User: The target is a sensory transduction regulator from Carnobacteriaceae. Where does this 91-residue minibinder sit on it?

Target: MTKITEQFEAILREKQIPLAKRQIDNGQILYNGKFQITKQHALPFGIVFDKEEGISDYQIVYHNLAFVTNFDKKAAVLELLNELNEMKSGYYRICLGADGEVYMRLLSRTSNDVVPLYEMLVTGSTIAKAVMPLIEAAAGISKPE

Starting binder: MSEEDKKVRKRVEEFVAQLEEAIDEENDEKIEKVGNELLEYLRKLADEVPLAKQILENIERRIKQYEKEPGVTTEEFAESIVVLIRSALRQ

Backbone model:
Amino acid sequence: MTKITEQFEAILREKQIPLAKRQIDNGQILYNGKFQITKQHALPFGIVFDKEEGISDYQIVYHNLAFVTNFDKKAAVLELLNELNEMKSGYYRICLGADGEVYMRLLSRTSNDVVPLYEMLVTGSTIAKAVMPLIEAAAGISKPE
Amino acid sequence: MSEEDKKVRKRVEEFVAQLEEAIDEENDEKIEKVGNELLEYLRKLADEVPLAKQILENIERRIKQYEKEPGVTTEEFAESIVVLIRSALRQ
Repeated sequence: MTKITEQFEAILREKQIPLAKRQIDNGQILYNGKFQITKQHALPFGIVFDKEEGISDYQIVYHNLAFVTNFDKKAAVLELLNELNEMKSGYYRICLGADGEVYMRLLSRTSNDVVPLYEMLVTGSTIAKAVMPLIEAAAGISKPE
Repeated sequence: MSEEDKKVRKRVEEFVAQLEEAIDEENDEKIEKVGNELLEYLRKLADEVPLAKQILENIERRIKQYEKEPGVTTEEFAESIVVLIRSALRQ
């Protein structure tokens, strides 16, 4: 059977999406890329596969949606994130980390039929684009000029 | 905004520009050098300038979290610091 990563890389070549591949010390395979949200902002994302054969756990993470640097805004941000997670995040969870990073994560499983996984990656970029300005507003971050 | 705040904002923006240049060059040594200089600058002023203290505390929190994140490159970490600083400056 063709490896999960070989099938995923075939889609990336077909779609002309340049991702950086790395093998992590624990045997996981990481792909990193950036999605251009606006002229001034590229949103980094990562895809991790636990293994290359059979059924693998995988995760997709979109990083740096926002940083909450004024912790007086934490409650307002969490309330917004709860609302977004109910109806606007699809299969992703949008979370506030302990360091103030707002990130978006999908955890799932795949066979070597990776088309649904690719569709999740694309959907994630659309969700991130829609929610970033809302999160920044709740965090008290003014729009860039 | 106080004159001290304006001075810190300007200097921090200069550090951010240097970080962005180092990231574009994929030069990890330069990223680390500029990052250490930025931290030293902020530490010097943190007791006197609240903005410097705020930025420093957030960077230190991010550093602690970075130690727990497998597979994050130096360039990716530095990019997150740039976004963090810009968020702090826009508040």

Expert: The binder's third and fourth helices cover target Phe67 and Thr69, with the target's charged Arg22, Lys34, Asp99, Glu101 and Glu136 around them. All structures and binding changes here are computed predictions, not measurements. Each variant is built from and compared with the reference, the best design so far.

User: Should Lys68Asn with Gln91Glu be considered a gain-of-binding variant?

Expert: No, it is predicted to lose binding. At the binder's tip, Glu91 keeps a hydrogen bond to target Thr69 but trades target Ala139 and Ile141 for the backbone of Asn70. Binder position 68 has no steady contact either way, and neither mutation can be blamed alone.

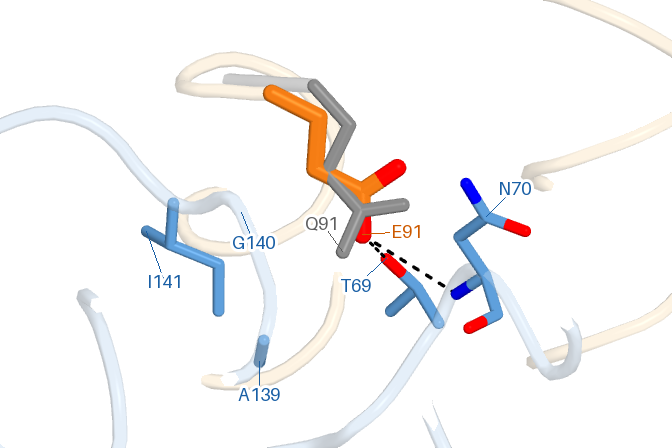
Gln91Glu, with the old side chain gray, the new one orange, and target Thr69, Asn70, Ala139 and Ile141 blue. In every panel, a dashed line is a polar contact in that particular model; only those that persist from model to model count as bonds in the text.

User: Would Gln54His, Arg62Tyr and Ala88Asn be a step backward?

Expert: Yes, predicted binding worsens sharply, and the binder cannot be placed reliably. In the reference, binder Gln54 and Ala88 touch target Thr69, while binder Arg62 forms salt bridges with target Asp99 and Glu101. Tyrosine lacks that positive charge, a plausible cause.

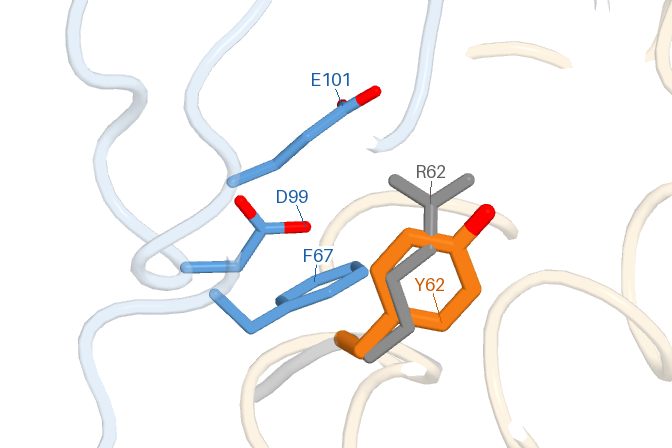
Arg62Tyr overlaid on the reference pose, beside target Phe67, Asp99 and Glu101.

User: How does Gln54His with Lys68Asn and Gln91Glu stack up against the reference?

Expert: Ahead in predicted binding, so it becomes the reference. Only His54, in the binder's third helix, separates it from the first variant. Yet histidine merely grazes target Thr69, where glutamine made a hydrogen bond. The benefit may be indirect, since binder Arg86 now reaches target Gln40.

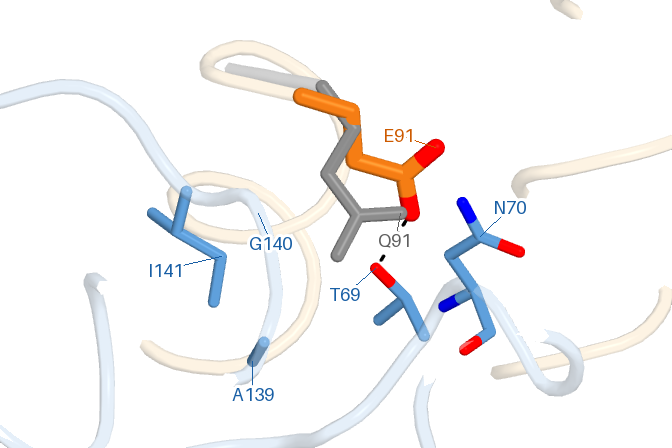
Gln91Glu among target Thr69, Asn70, Ala139 and Ile141.

User: Does Leu84Tyr gain binding?

Expert: No, the predicted loss is large, leaving no dependable pose. Leu84, in the binder's fourth helix, rests against target Phe67 and Thr69, where a longer, rigid ring probably does not fit.

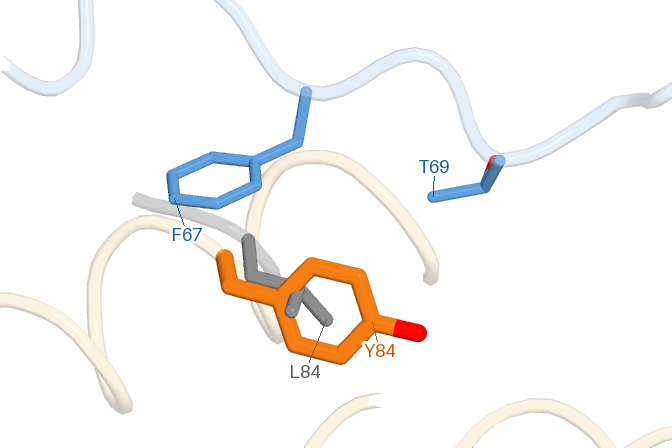
Leu84Tyr beside target Phe67 and Thr69.

User: Would Asn58Ser, Arg62Met and Thr73Val set the binder back?

Expert: Yes, modelled binding is far worse and the placement uncertain. Serine may be too short to copy binder Asn58's hydrogen bond to the target Thr69 backbone, and methionine cannot replace binder Arg62's salt bridges. Thr73, in a binder loop, only brushes target Arg22, making it a less likely culprit.

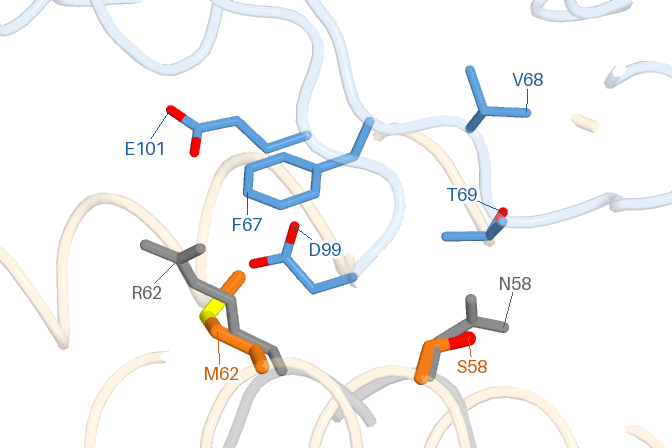
Arg62Met and Asn58Ser with target Phe67, Thr69, Asp99 and Glu101.

User: How does Gln65Tyr with Arg86Asp compare?

Expert: It is predicted to be ahead, and both mutations carry forward. In the binder's third helix, Tyr65 covers target Ala98 as well as Asp99, which glutamine already touches. Binder Asp86 gives up arginine's contact with target Gln40. The ring's broader surface may help, but the credit cannot be divided.

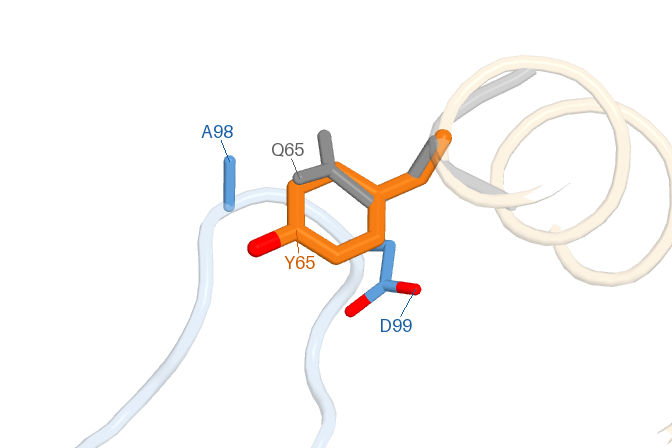
Gln65Tyr beside target Ala98 and Asp99.

User: Is Ala88Val a gain-of-binding variant?

Expert: Yes, it gains predicted binding and becomes the reference. Both side chains touch target Thr69 from the fourth helix, and valine's extra methyl groups probably fit more snugly against it. The gain comes although binder Ser80 eases off target Phe67, and binder Leu84 off target Thr69.

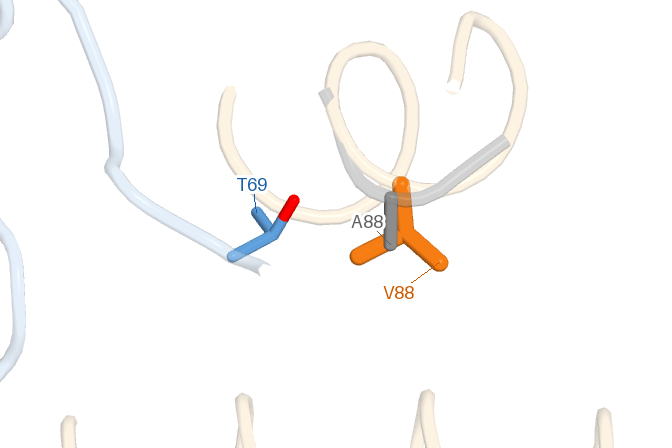
Ala88Val beside target Thr69.

User: Would Ser87Phe be a step backward?

Expert: Yes, computed binding worsens. Ser87, in the binder's fourth helix, lightly touches target Phe67, Thr69, Glu136 and Ile141. Phenylalanine presses against target Ala66, Phe67, Glu136 and Ile141, so the added contact may amount to crowding.

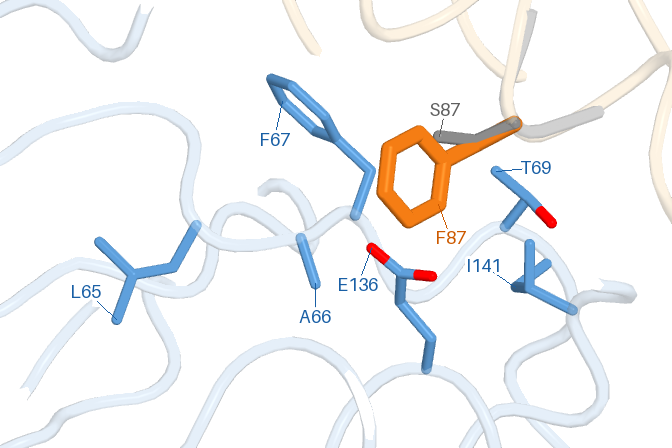
Ser87Phe among target Ala66, Phe67, Glu136 and Ile141.

User: Where does Glu20Ile with Glu48Lys stand against the reference?

Expert: Ahead, by prediction, and both are kept. In the binder's first helix, Glu20 has no steady partner, whereas Ile20 lies against target Lys39 and Gln40, presumably along their nonpolar stretches. Binder Val82 also meets target Gln40. Binder loop position 48 stays out of contact, so isoleucine is the likelier contributor, though it is not isolated.

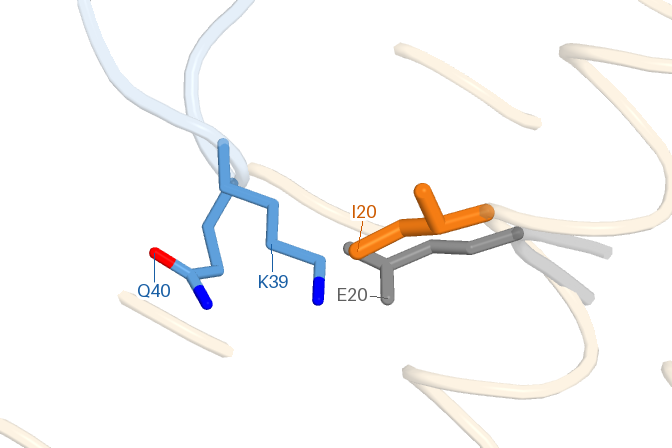
Glu20Ile beside target Lys39 and Gln40.

User: Does Leu84Asp with Ser87Phe count as a gain?

Expert: No, predicted binding falls steeply, with no trustworthy pose. Ser87Phe alone costs less, which implicates binder Asp84. It probably puts a charge against target Phe67, where leucine offers a nonpolar surface.

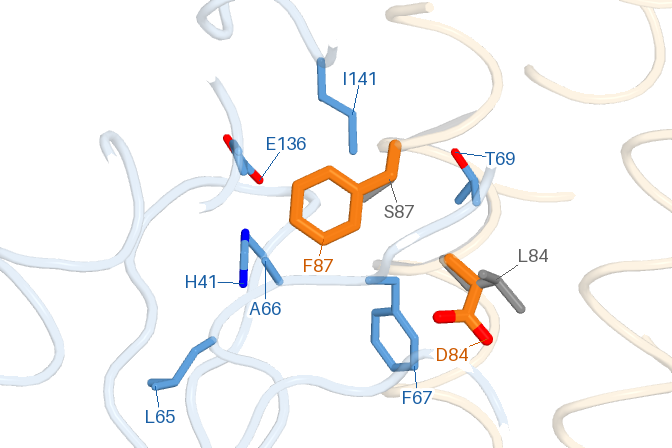
Ser87Phe and Leu84Asp overlaid on the reference pose, near target Phe67, Thr69, Glu136 and Ile141.

User: Is Ser87Ala a step backward?

Expert: No, the prediction is more like standing still, so the reference keeps serine. Alanine trades serine's glancing contacts for packing against target Ile141, suggesting that the hydroxyl is dispensable.

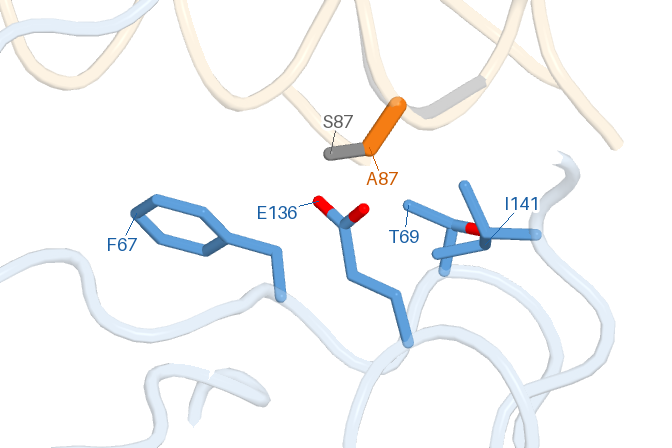
Ser87Ala among target Phe67, Thr69, Glu136 and Ile141.

User: How does Asn58Arg with Asp86Thr stack up?

Expert: Far behind in predicted binding, with the pose unresolved. In the current reference, binder Asp86 touches target Gln40, and binder Asn58 hydrogen-bonds to the target Thr69 backbone. Arginine may be too long for that close approach, though threonine could contribute to the loss.

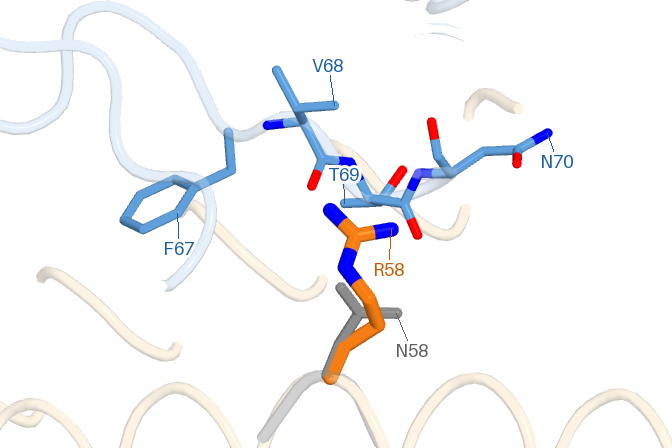
Asn58Arg overlaid on the reference pose, beside target Phe67, Val68, Thr69 and Asn70.

User: Do Ile20Tyr, Val83Lys and Glu91Ala together gain binding?

Expert: No, they are expected to lose a great deal. Binder Tyr20 leaves target Lys39 and only skims Gln40, while binder Ala91 and Asn58 lack the reference's hydrogen bonds to target Thr69. Binder Lys83 bonds to the target Ala42 backbone, but brings a possibly costly charge to valine's place against target His41 and Phe67.

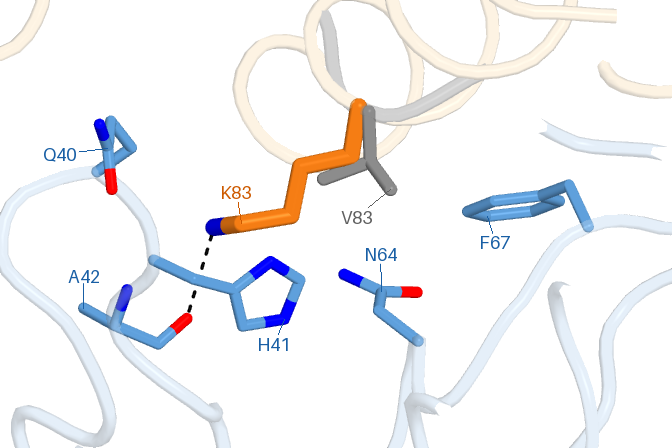
Val83Lys among target His41, Ala42 and Phe67.

User: Would Arg61Ala, Val83Ser and Leu84Ser be a setback?

Expert: Yes, modelled binding declines. Binder Arg61 lies against target Phe71 and Asp99, while alanine scarcely reaches Asp99. The serines still touch target Phe67, and binder Ser83 bonds to the target Ala42 backbone, but that probably cannot repay the lost nonpolar surface.

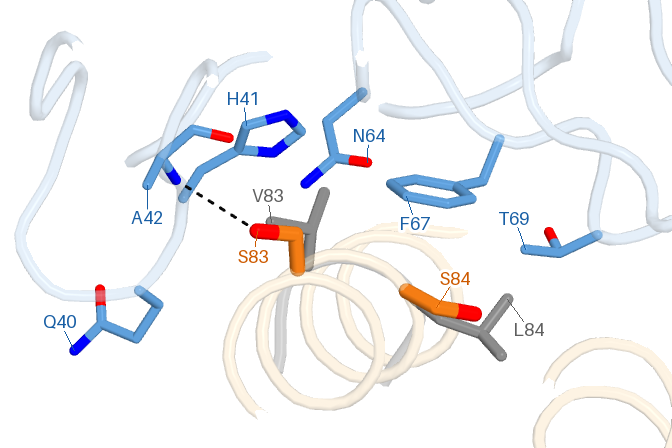
Val83Ser and Leu84Ser with target His41, Ala42, Phe67 and Thr69.

User: How do Ser80Leu, Arg90Met and Glu91Asp fare against the reference?

Expert: Far behind, by prediction, and without a reliable pose. Methionine cannot reproduce binder Arg90's salt bridge to target Glu136 or its side-chain hydrogen bond to target Ser142. Binder Asp91 may fall short of target Thr69, and leucine may crowd target Asn64 and Phe67, which binder Ser80 just brushes. Any of these could matter.

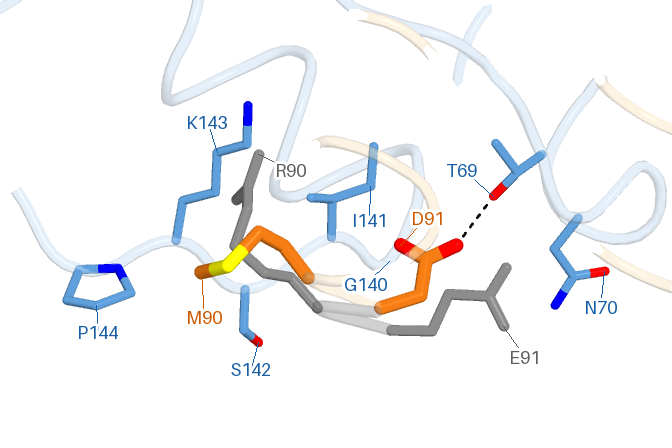
Arg90Met and Glu91Asp near target Thr69, Ile141, Ser142 and Pro144.

User: Should Ser87Lys with Val88Ala be considered a gain?

Expert: No, it loses heavily in computed binding. Binder Lys87 adds a salt bridge to target Glu136, and binder Ala88 still touches target Thr69, but binder Ile20 and Val82 lose their target contacts. Undoing the favorable valine probably hurts, and lysine's bulk may shift the binder.

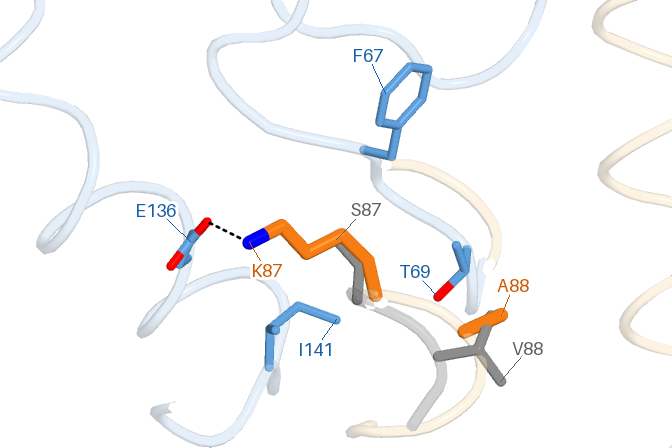
Ser87Lys and Val88Ala with target Phe67, Thr69, Glu136 and Ile141.

User: Would Ile20Glu, Asp86Arg and Val88Ala be a step backward?

Expert: Yes, a large one in the predictions. All restore starting residues. Binder Glu20, Arg86 and Val82 make no steady contact with the target's Lys39 and Gln40 loop, and alanine offers target Thr69 less surface. Lost packing at both places is a reasonable explanation.

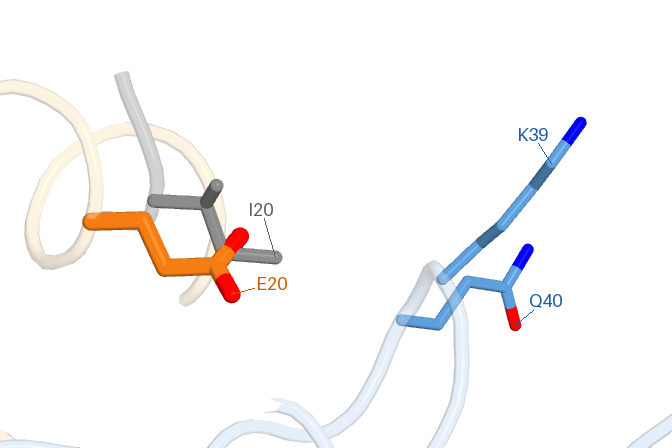
Ile20Glu beside target Lys39 and Gln40.

User: How does Val83His compare with the reference?

Expert: Behind it in predicted binding. Histidine keeps valine's contact with target Phe67 but loses target His41, while binder Ile20 and Val82 come away from the neighboring target loop. The larger, more polar ring may disturb how the fourth helix sits.

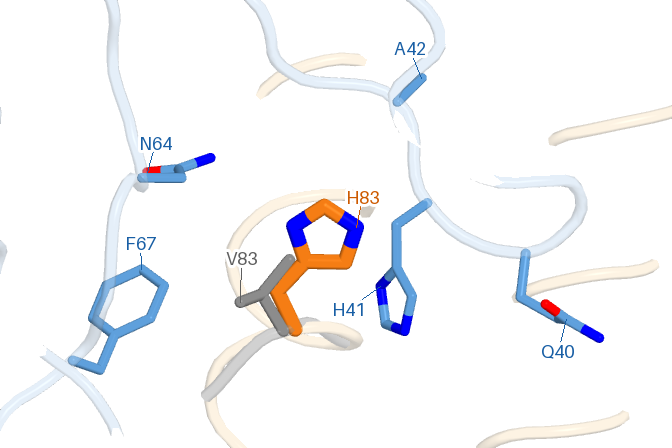
Val83His among target Gln40, His41 and Phe67.

User: Is Ile20Tyr alone a gain-of-binding variant?

Expert: No, it is predicted to lose binding. Tyrosine touches target Lys39 but no longer lies against Gln40, suggesting that compact, branched isoleucine fits this loop better.

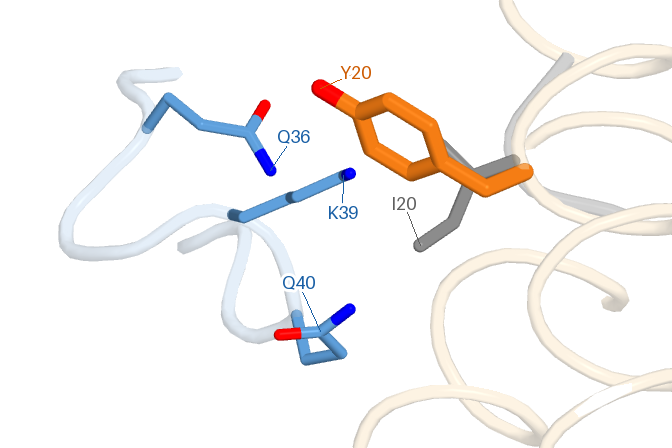
Ile20Tyr with target Gln36, Lys39 and Gln40.

User: Which design comes out best overall?

Expert: The one carrying Glu20Ile, Glu48Lys, Gln54His, Gln65Tyr, Lys68Asn, Arg86Asp, Ala88Val and Gln91Glu. Its predicted binding is far better than the starting design's, and its interface is modelled with confidence.

Final binder: MSEEDKKVRKRVEEFVAQLIEAIDEENDEKIEKVGNELLEYLRKLADKVPLAKHILENIERRIKYYENEPGVTTEEFAESIVVLIDSVLRE

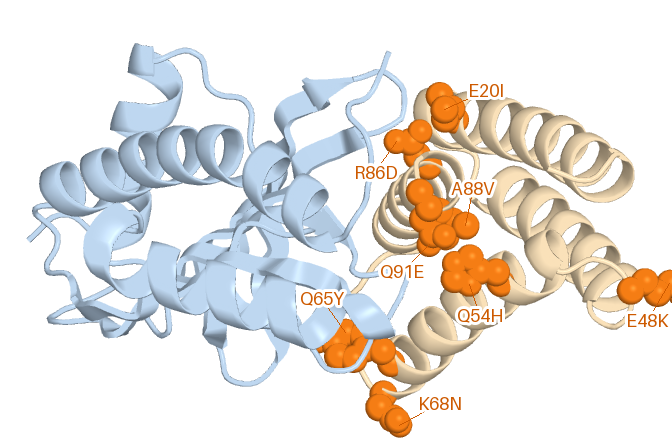
The whole final complex, with the target pale blue, the binder pale orange and side chains that differ from the start as orange spheres.

User: What does this target want from a binder?

Expert: The predictions favor medium-sized nonpolar side chains at the center: binder Val83 and Leu84 on target Phe67, and binder Val88 on target Thr69. At the edge, they favor binder Ile20 against target Lys39 and Gln40.

Around that center, the favored design pairs binder Arg62 with target Asp99 and Glu101, binder Arg90 with target Glu136, and binder Glu79 with target Lys34. Binder Asn58 and Glu91 hydrogen-bond to target Thr69, while binder Arg61 and Tyr65 lie against target Asp99. None of these is mutated alone, so their individual worth is less certain.

The predictions also favor keeping binder position 87 small, as serine or alanine, and avoiding rings at 20, 83 and 84. Charged or small polar residues at 83 and 84 look unfavorable too, though they appear only in combinations. An added contact or salt bridge is no assurance of better predicted binding, especially when packing is lost elsewhere.